Mutating a minibinder against a Mor transcription activator domain

A methionine on one of the target's helices lies where both helices of the starting binder reach it, amid a largely hydrophobic surface. The target is a Mor transcription activator domain-containing protein from Xanthomonadaceae, possibly just one domain of it, and the binder has 70 residues. Every structure and binding effect here is a model's computed estimate, and none is measured.

Target sequence: MAEDTKAEELTDALRDAFAANLRTAVAGLPAHQALQLADTLCRVQLDMLAGKRVTYKASKAIDGEAIAEDWRRGKTIQEIVEQHGCSRVTAYRYHPNKRTRKNKAA

Starting binder: SIEELIERLDRLVDILKRRMKRYERNLRRELAGSYSDETIDVIVEIFERLTNEIIERLREEALERARRNQ

Modelled complex:
Amino acid sequence: MAEDTKAEELTDALRDAFAANLRTAVAGLPAHQALQLADTLCRVQLDMLAGKRVTYKASKAIDGEAIAEDWRRGKTIQEIVEQHGCSRVTAYRYHPNKRTRKNKAA
Amino acid sequence: SIEELIERLDRLVDILKRRMKRYERNLRRELAGSYSDETIDVIVEIFERLTNEIIERLREEALERARRNQ
């Protein structure tokens, strides 16, 4: 739900991949048109994948307890984002308060 | 279980591929006023290829994560 940064990074990567492929395959396609079309294709793809019953994200569902456990095990933010398919904002949302736990009994 | 996850992912991938074909038809219709049929074929092929790659990557990541959590 609140995975803006990860979603934006994924969207940017997808848009760049679409644009590069379009520029290669469609002779004479200006860069700005390739980016505009790539943005459209990326939004269509994300809309398709975000369908309620069939979105991979929903079927994989962000598991906040699993994210919190990964934080407790010492995983990095990048590992958590990649493993859970979430944004950095979402990953930190489930952080078990790392600063407060600095004095944990561990 | 891993086996149950594989079955669910297989069904999800099949649903997504059928949905992708529906989106491709809509995309062709939308682009028809702006591009030739030949160009639209290329655009749709790129959409399909990159979408399939994402679907497969997500499937693989789900399975890899399940193995790590064993």

The methionine is target M48. The binder's first helix meets it with R19, M20 and Y23, and its second with T51. That second helix also lays I43, I46, F47 and L50 along a greasy stretch that includes target F18, L22 and L41. Each trial mutates the running best, which begins as this design.

Trial 1 evaluates L16N, V42I and E61L. This binder is predicted to bind more strongly than the running best. On the first helix, N16 touches target L49 as the leucine did. On the second, I42 keeps the valine's contacts with target A25 and V26, and position 61 has no steady contact either way. The extra carbon of isoleucine may cover that nonpolar patch better, but unchanged partners do not explain the gain. All three mutations are carried forward.

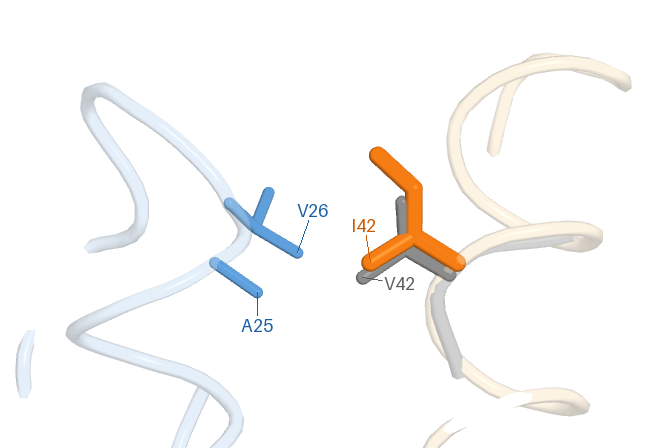
V42I beside target A25 and V26, with the old side chain gray, the new one orange and target residues blue. In every panel, a dashed line is a polar contact in that particular model; the text follows the consensus of the predictions, so the two can differ.

Trial 2 makes R19V, and predicted binding goes down. In the first helix, R19 lies against target M48 and hydrogen-bonds to its backbone. Valine gives up both interactions and touches target V54 instead. A short side chain with no hydrogen-bond donor seems a poor substitute for arginine's reach, so R19 stays.

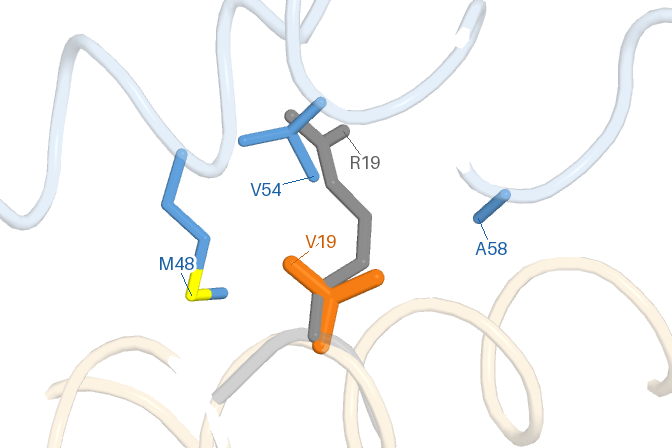
R19V with target M48, V54 and A58.

The trial 3 variant, L27E, Y35F and F47Y, is expected to bind far more weakly than the running best. The model cannot place it reliably, so only the old contacts are known: L27 on target L41, the loop residue Y35 on target L37, and F47 on target L41, V44 and Q45. Putting a charge and a hydroxyl on either side of target L41 could be costly, since both need polar partners once buried. None of the three is kept.

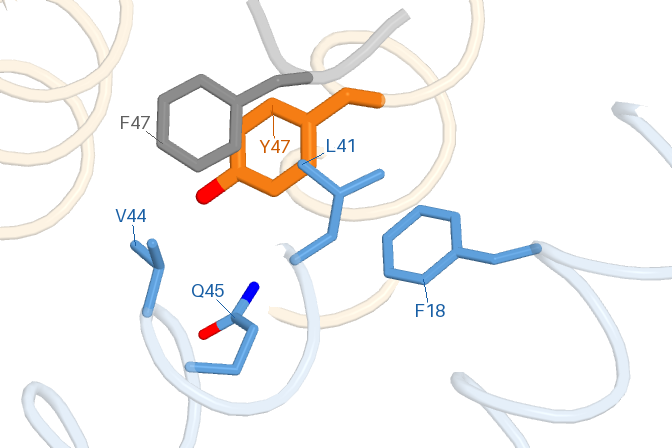
F47Y with target F18, L41, V44 and Q45.

Trial 4 sets Y23A, N26R and S34T against the target, for a predicted gain in affinity. Y23 lay across target V44, D47 and M48 and hydrogen-bonded to D47, whereas alanine touches only M48. One turn along the helix, position 26 goes from no steady contact to an arginine that rests on target V44 and forms a salt bridge with D47. Binder L27 also reaches V44, while the loop position 34 stays out of contact. Arginine plausibly takes over the tyrosine's work, though the mutations are not tested apart. All three enter the running best.

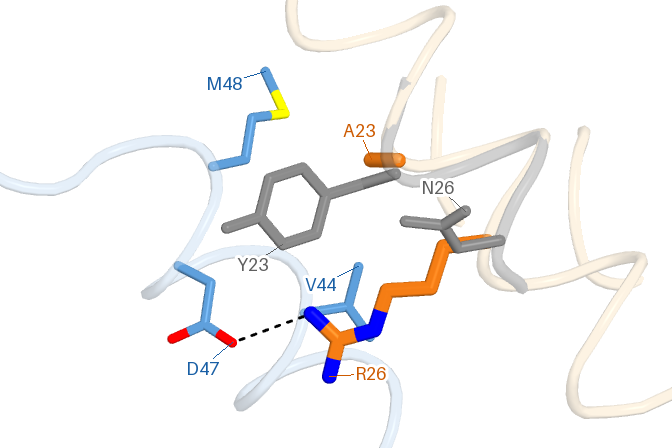
Y23A and N26R with target V44, D47 and M48.

If L31I, F47V and R68M are introduced, as in trial 5, binding is expected to weaken sharply. No trustworthy complex emerges. Beforehand, L31 touches target L37, R68 has no steady partner, and F47 spans target F18, L41, V44, Q45 and M48. Valine would probably leave much of that central space empty, although the other mutations may contribute. The set is dropped.

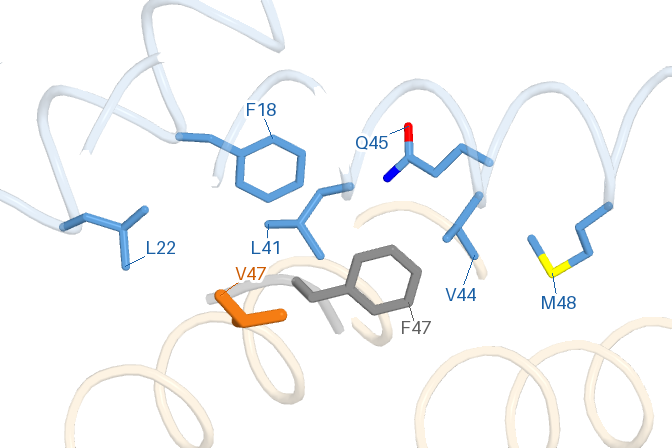
F47V with target F18, L22, L41, V44, Q45 and M48.

Trial 6 evaluates E4H, E30F and I54M, and this binder is predicted to bind more strongly than the running best. Position 4 stays off the interface. E30 only grazed target T40, but F30 lies against Y56 in a target loop. On the second helix, M54 keeps the isoleucine's contacts with target L10 and L14 and extends to Q45 and L49.

The binder also shifts. Its A23 makes a backbone hydrogen bond to target Y56, R26 settles against that ring, and N16 regains target L49. The salt bridge from R26 to target D47 is lost, as are the contacts of L27 with target V44 and L31 with target L37. Engaging the loop and filling more space at position 54 may together outweigh these losses. All three mutations are kept.

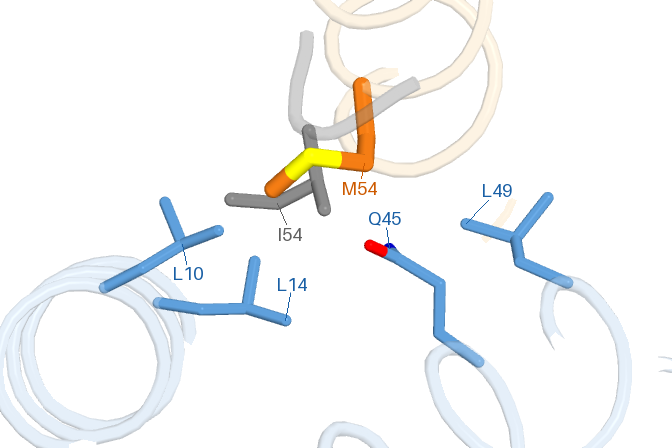
I54M with target L10, L14, Q45 and L49.

Trial 7 brings L27R, L50F and I55M, and predicted binding falls steeply. R27 retains the leucine's partners, target L41 and Y56, and adds a hydrogen bond to Y56. F50 adds target N21 to A17 and F18, and M55 still touches target L49. Other contacts appear too, but binder M20 leaves target M48, I43 leaves target L41, and A23 loses its backbone bond to the loop. A charge beside L41 or extra bulk at position 50 may unseat the helices. The running best stands.

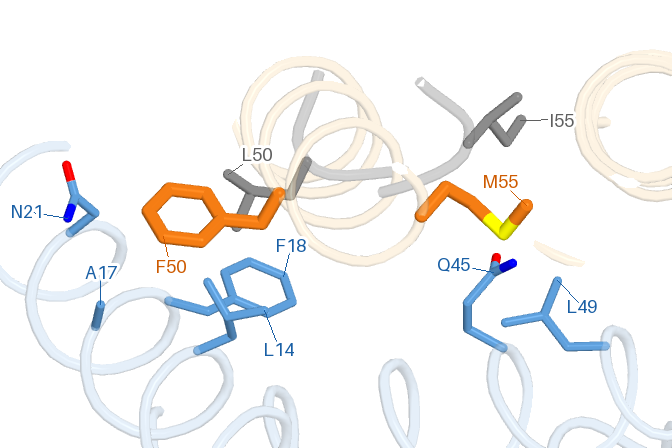
L50F and I55M with target L14, A17, F18, N21, Q45 and L49.

The trial 8 variant, M54F, is predicted to show weaker binding than the running best. Phenylalanine keeps target Q45 and L49 but loses L10 and L14. Farther away, binder N16 parts from target L49, and A23 and R26 lose their interactions with target Y56. A rigid ring apparently cannot follow this surface as flexible methionine does, and M54 remains.

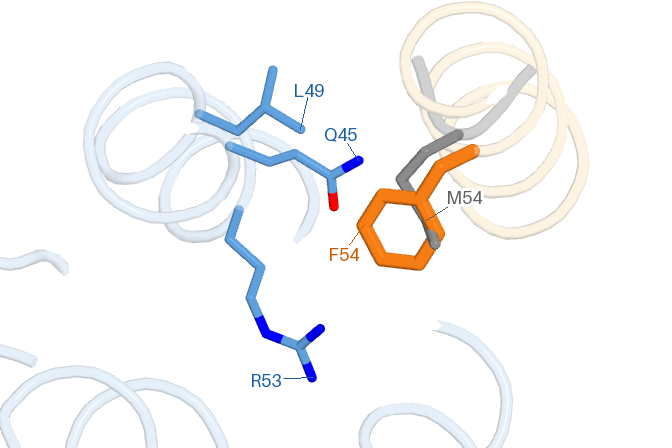
M54F with target Q45, L49 and R53.

Trial 9 sets L58M against the target, with essentially no change in predicted affinity. Leucine and methionine both just brush target L49 from the second helix. This position seems too peripheral for a swap between similar side chains to matter, and L58 stays.

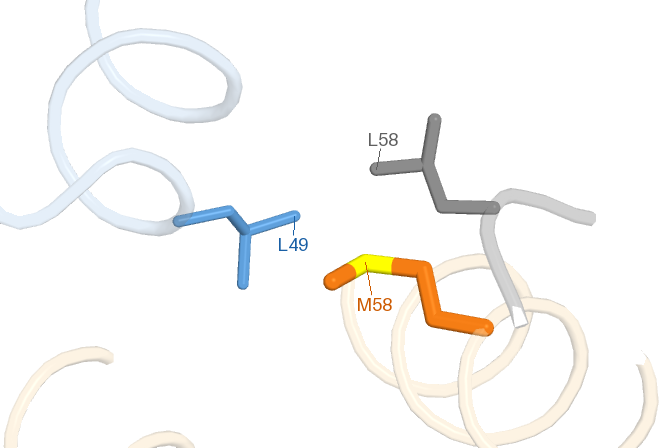
L58M beside target L49.

If A23Q is introduced, in trial 10, binding is expected to improve. Alanine contributes only its backbone hydrogen bond to target Y56. Glutamine preserves that bond, adds another to Y56, and lies along target V44, M48 and V54. Its slim side chain and polar tip seem well suited to the gap between the target's helix and loop. This mutation stands alone, so the predicted gain is its own, and Q23 is carried forward.

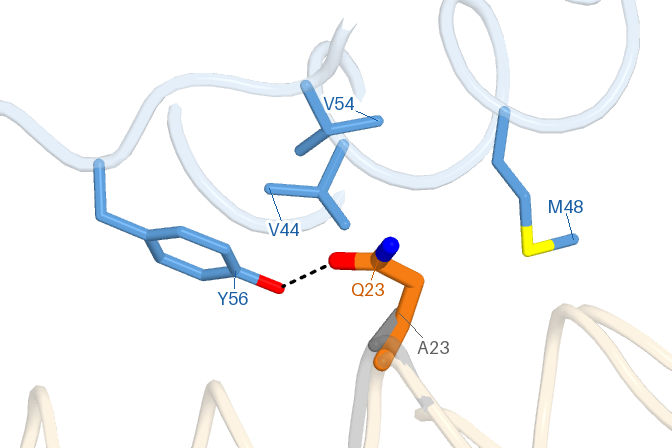
A23Q with target V44, M48, V54 and Y56.

Trial 11 evaluates Y35F, and this binder is predicted to bind about as strongly as the running best. The ring in the binder's loop still meets target L37 and now also touches L29. The hydroxyl looks dispensable, which points suspicion in trial 3 toward L27E or F47Y, though the binder has changed since then. Y35 is retained.

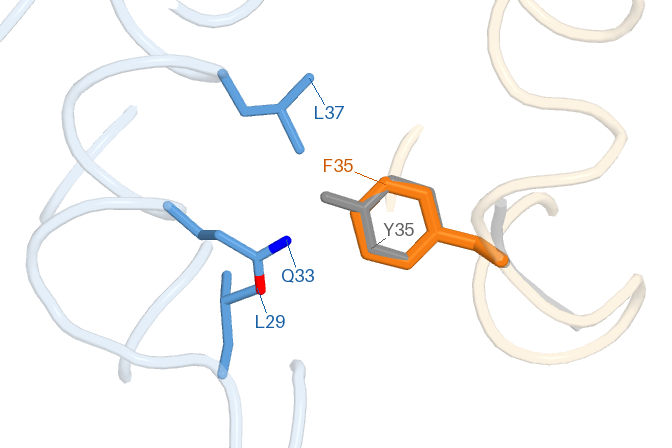
Y35F with target L29, Q33 and L37.

With L27F, Y35Q and T51S in trial 12, predicted binding goes down a long way. F27 keeps target L41 and Y56, and S51 keeps the threonine's contact and hydrogen bond with target Q45, but Q35 lets go of target L37. Binder N16, R19 and L50 gain interactions, while M20 loses target M48 and Q23 loses target V44 and V54. A ring at position 27 may wedge the first helix away, though the blame cannot be assigned to one mutation. The set is discarded.

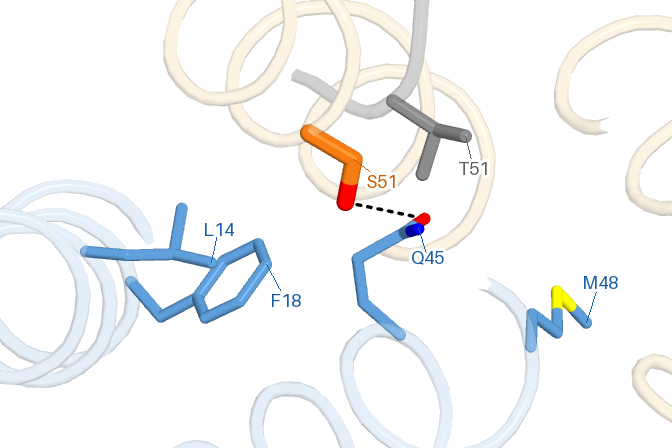
T51S with target L14, F18, Q45 and M48.

The trial 13 variant, M20E, L27F and R49K, is expected to bind much more weakly than the running best. E20 abandons the methionine's contact with target M48, F27 again keeps target L41 and Y56, and K49 hydrogen-bonds to target N21 as arginine did. Binder F47 picks up M48, but R19 loses it, and Q23 loses target V44 and its backbone bond to Y56. Glutamate is probably a poor neighbor for the nonpolar M48, and the first helix loosens in both variants carrying F27. Nothing is kept.

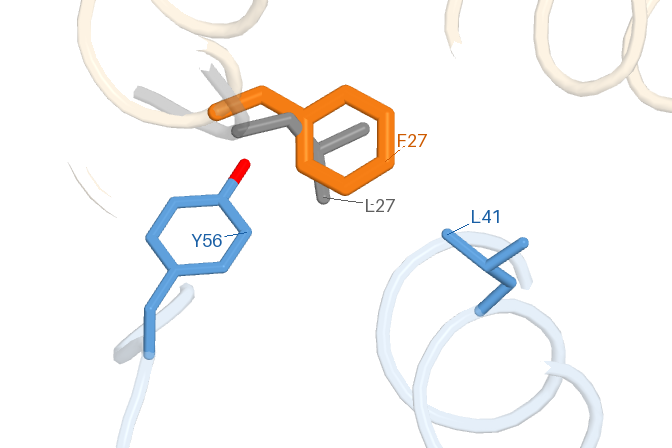
L27F with target L41 and Y56.

Trial 14 sets M20Y, L27Y and M54V against the target, for a large predicted loss in affinity. The binder's placement is too uncertain to read new contacts. The mutations replace M20 on target M48, L27 on target L41 and Y56, and M54 on target L14, Q45 and L49. Crowding by the tyrosines and a gap left by valine are both possible. The running best is unchanged.

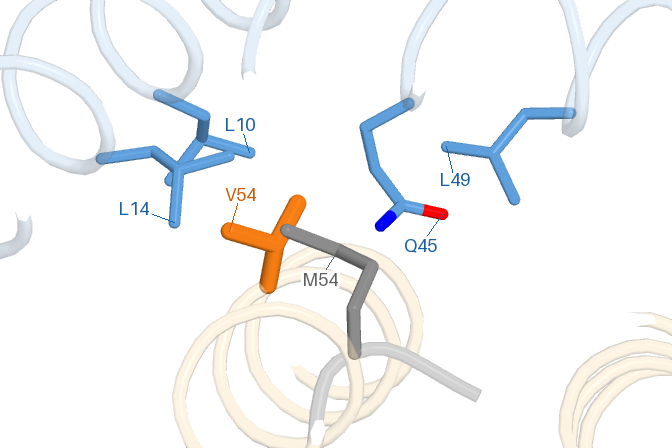
M54V with target L10, L14, Q45 and L49.

If Q23E is introduced, in trial 15, binding is expected to stay about the same. Glutamate keeps both kinds of hydrogen bond to target Y56 and the contacts with M48 and V54, losing only V44. Shape and the ability to accept a hydrogen bond appear to matter more here than charge. Q23 stays.

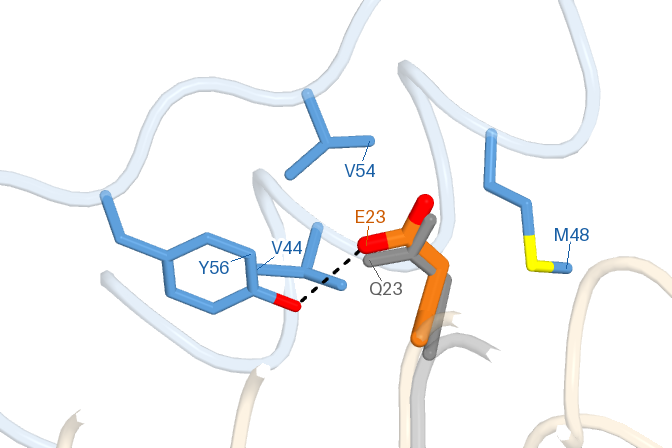
Q23E with target V44, M48, V54 and Y56.

Trial 16 evaluates N16L, Q23Y and F30E, and this binder is predicted to bind more weakly than the running best. Position 16 touches target L49 either way. Y23 keeps target V44 and M48 but trades V54 and the bonds to Y56 for a hydrogen bond to the backbone of target K52. F30 covered target Y56, K57 and A58, whereas E30 merely skims T55. Binder R26 and L27 also come off the loop. New interactions with target M48 and L49 apparently fail to make up for this, and the mutations are dropped.

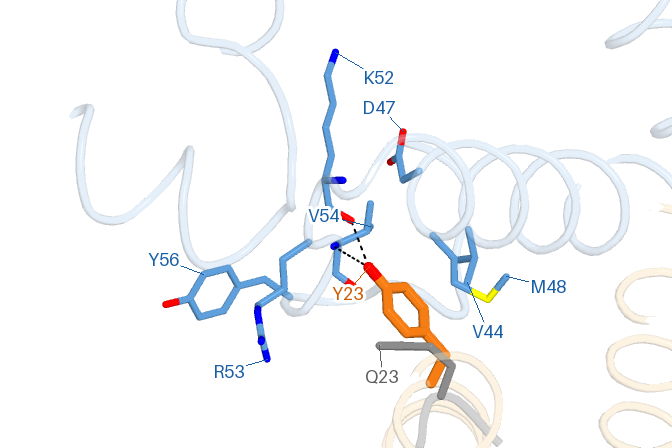
Q23Y with target V44, D47, M48, K52, R53, V54 and Y56.

Trial 17 makes Y35M, L50A and M54L, and predicted binding goes down. M35 has only a faint contact with target L37, A50 keeps target F18 but loses A17, and L54 keeps target Q45 and L49 but loses L14. Binder F47 also slips from target F18, and R49 loses its hydrogen bond to target N21. Thinner coverage along the second helix is a likely cause, and none of these is adopted.

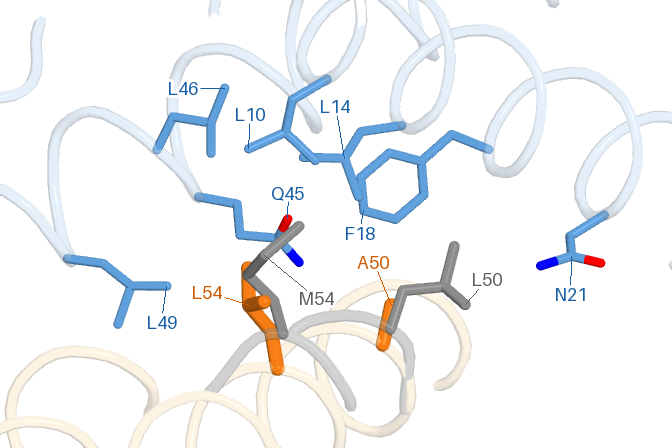
M54L and L50A with target L10, L14, F18, N21, Q45, L46 and L49.

The trial 18 variant, F30E, M54Y and L63I, is expected to bind far more weakly than the running best. Y54 keeps the methionine's partners, adds target L10 and hydrogen-bonds to target T11. E30 loses all steady contact, and position 63 has none before or after. The binder shifts, restoring the R26 salt bridge to target D47 and the L31 contact with target L37. Meanwhile N16 loses target L49, and Q23 loses target V54 and its backbone bond to Y56. This partly reverses trial 6, suggesting that the loop is worth more than the salt bridge. The running best stands.

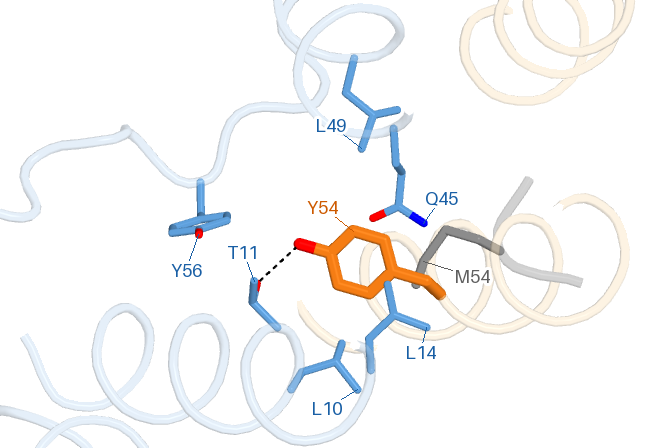
M54Y with target L10, T11, L14, Q45, L49 and Y56.

Trial 19 sets Q23Y alone against the target, for a predicted loss in affinity. Tyrosine still covers target V44 and M48, but loses V54 and the hydrogen bonds to Y56, and binder L27 loses Y56 too. The ring seems to obstruct the loop in a way that alanine, glutamine and glutamate do not, which may account for part of trial 16. Q23 is retained.

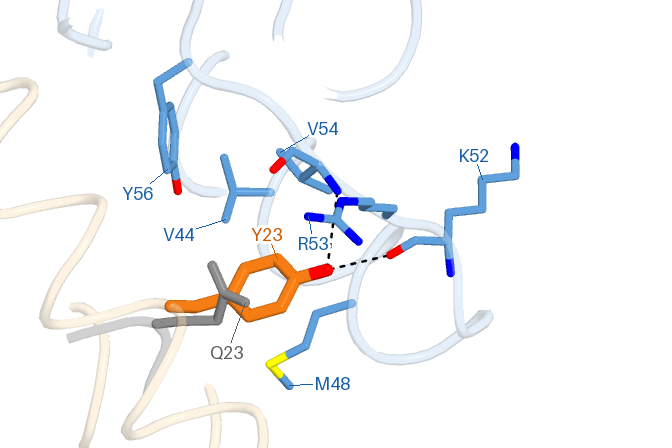
Q23Y with target V44, M48, K52, R53, V54 and Y56.

The overall best is the trial 10 design, which differs from the start by E4H, L16N, Y23Q, N26R, E30F, S34T, V42I, I54M and E61L. Its interface is modelled with confidence, and its predicted binding is far stronger than that of the starting binder.

Final binder: SIEHLIERLDRLVDINKRRMKRQERRLRRFLAGTYSDETIDIIVEIFERLTNEMIERLRELALERARRNQ

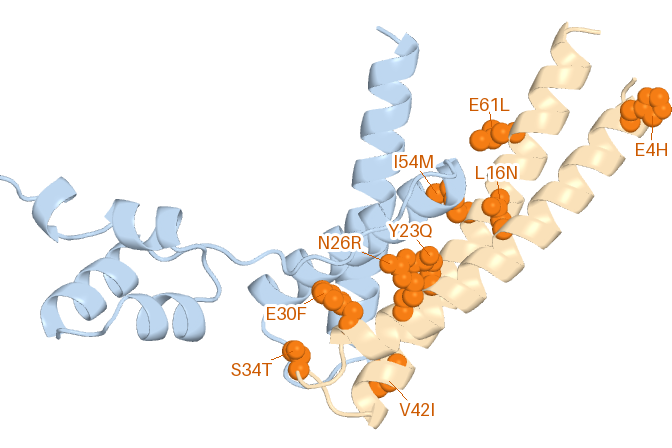
The whole final complex, with the target pale blue, the binder pale orange and the side chains that differ from the start as orange spheres.

The predictions favor a binder that covers the target's hydrophobic helices and also holds the loop around target Y56. On the binder's second helix, that means nonpolar side chains at 42, 43 and 46, phenylalanine at 47 among target F18, L41, V44 and Q45, leucine at 50, and a flexible methionine at 54 reaching target L14, Q45 and L49. Binder R49 and T51 supply hydrogen bonds to target N21 and Q45. In the connecting loop, either tyrosine or phenylalanine at 35 serves against target L37.

On the first helix, the predictions favor R19 and M20 against target M48, a slim hydrogen-bonding glutamine or glutamate at 23, and R26, L27 and F30 gathered around target Y56. The clearest things to avoid are valine at 19, tyrosine at 23 and phenylalanine at 54, each unfavorable on its own. Charges or rings at 27, glutamate at 20 or 30, and replacements for F47 or L50 also fare poorly, but only alongside other mutations, so those warnings are less certain.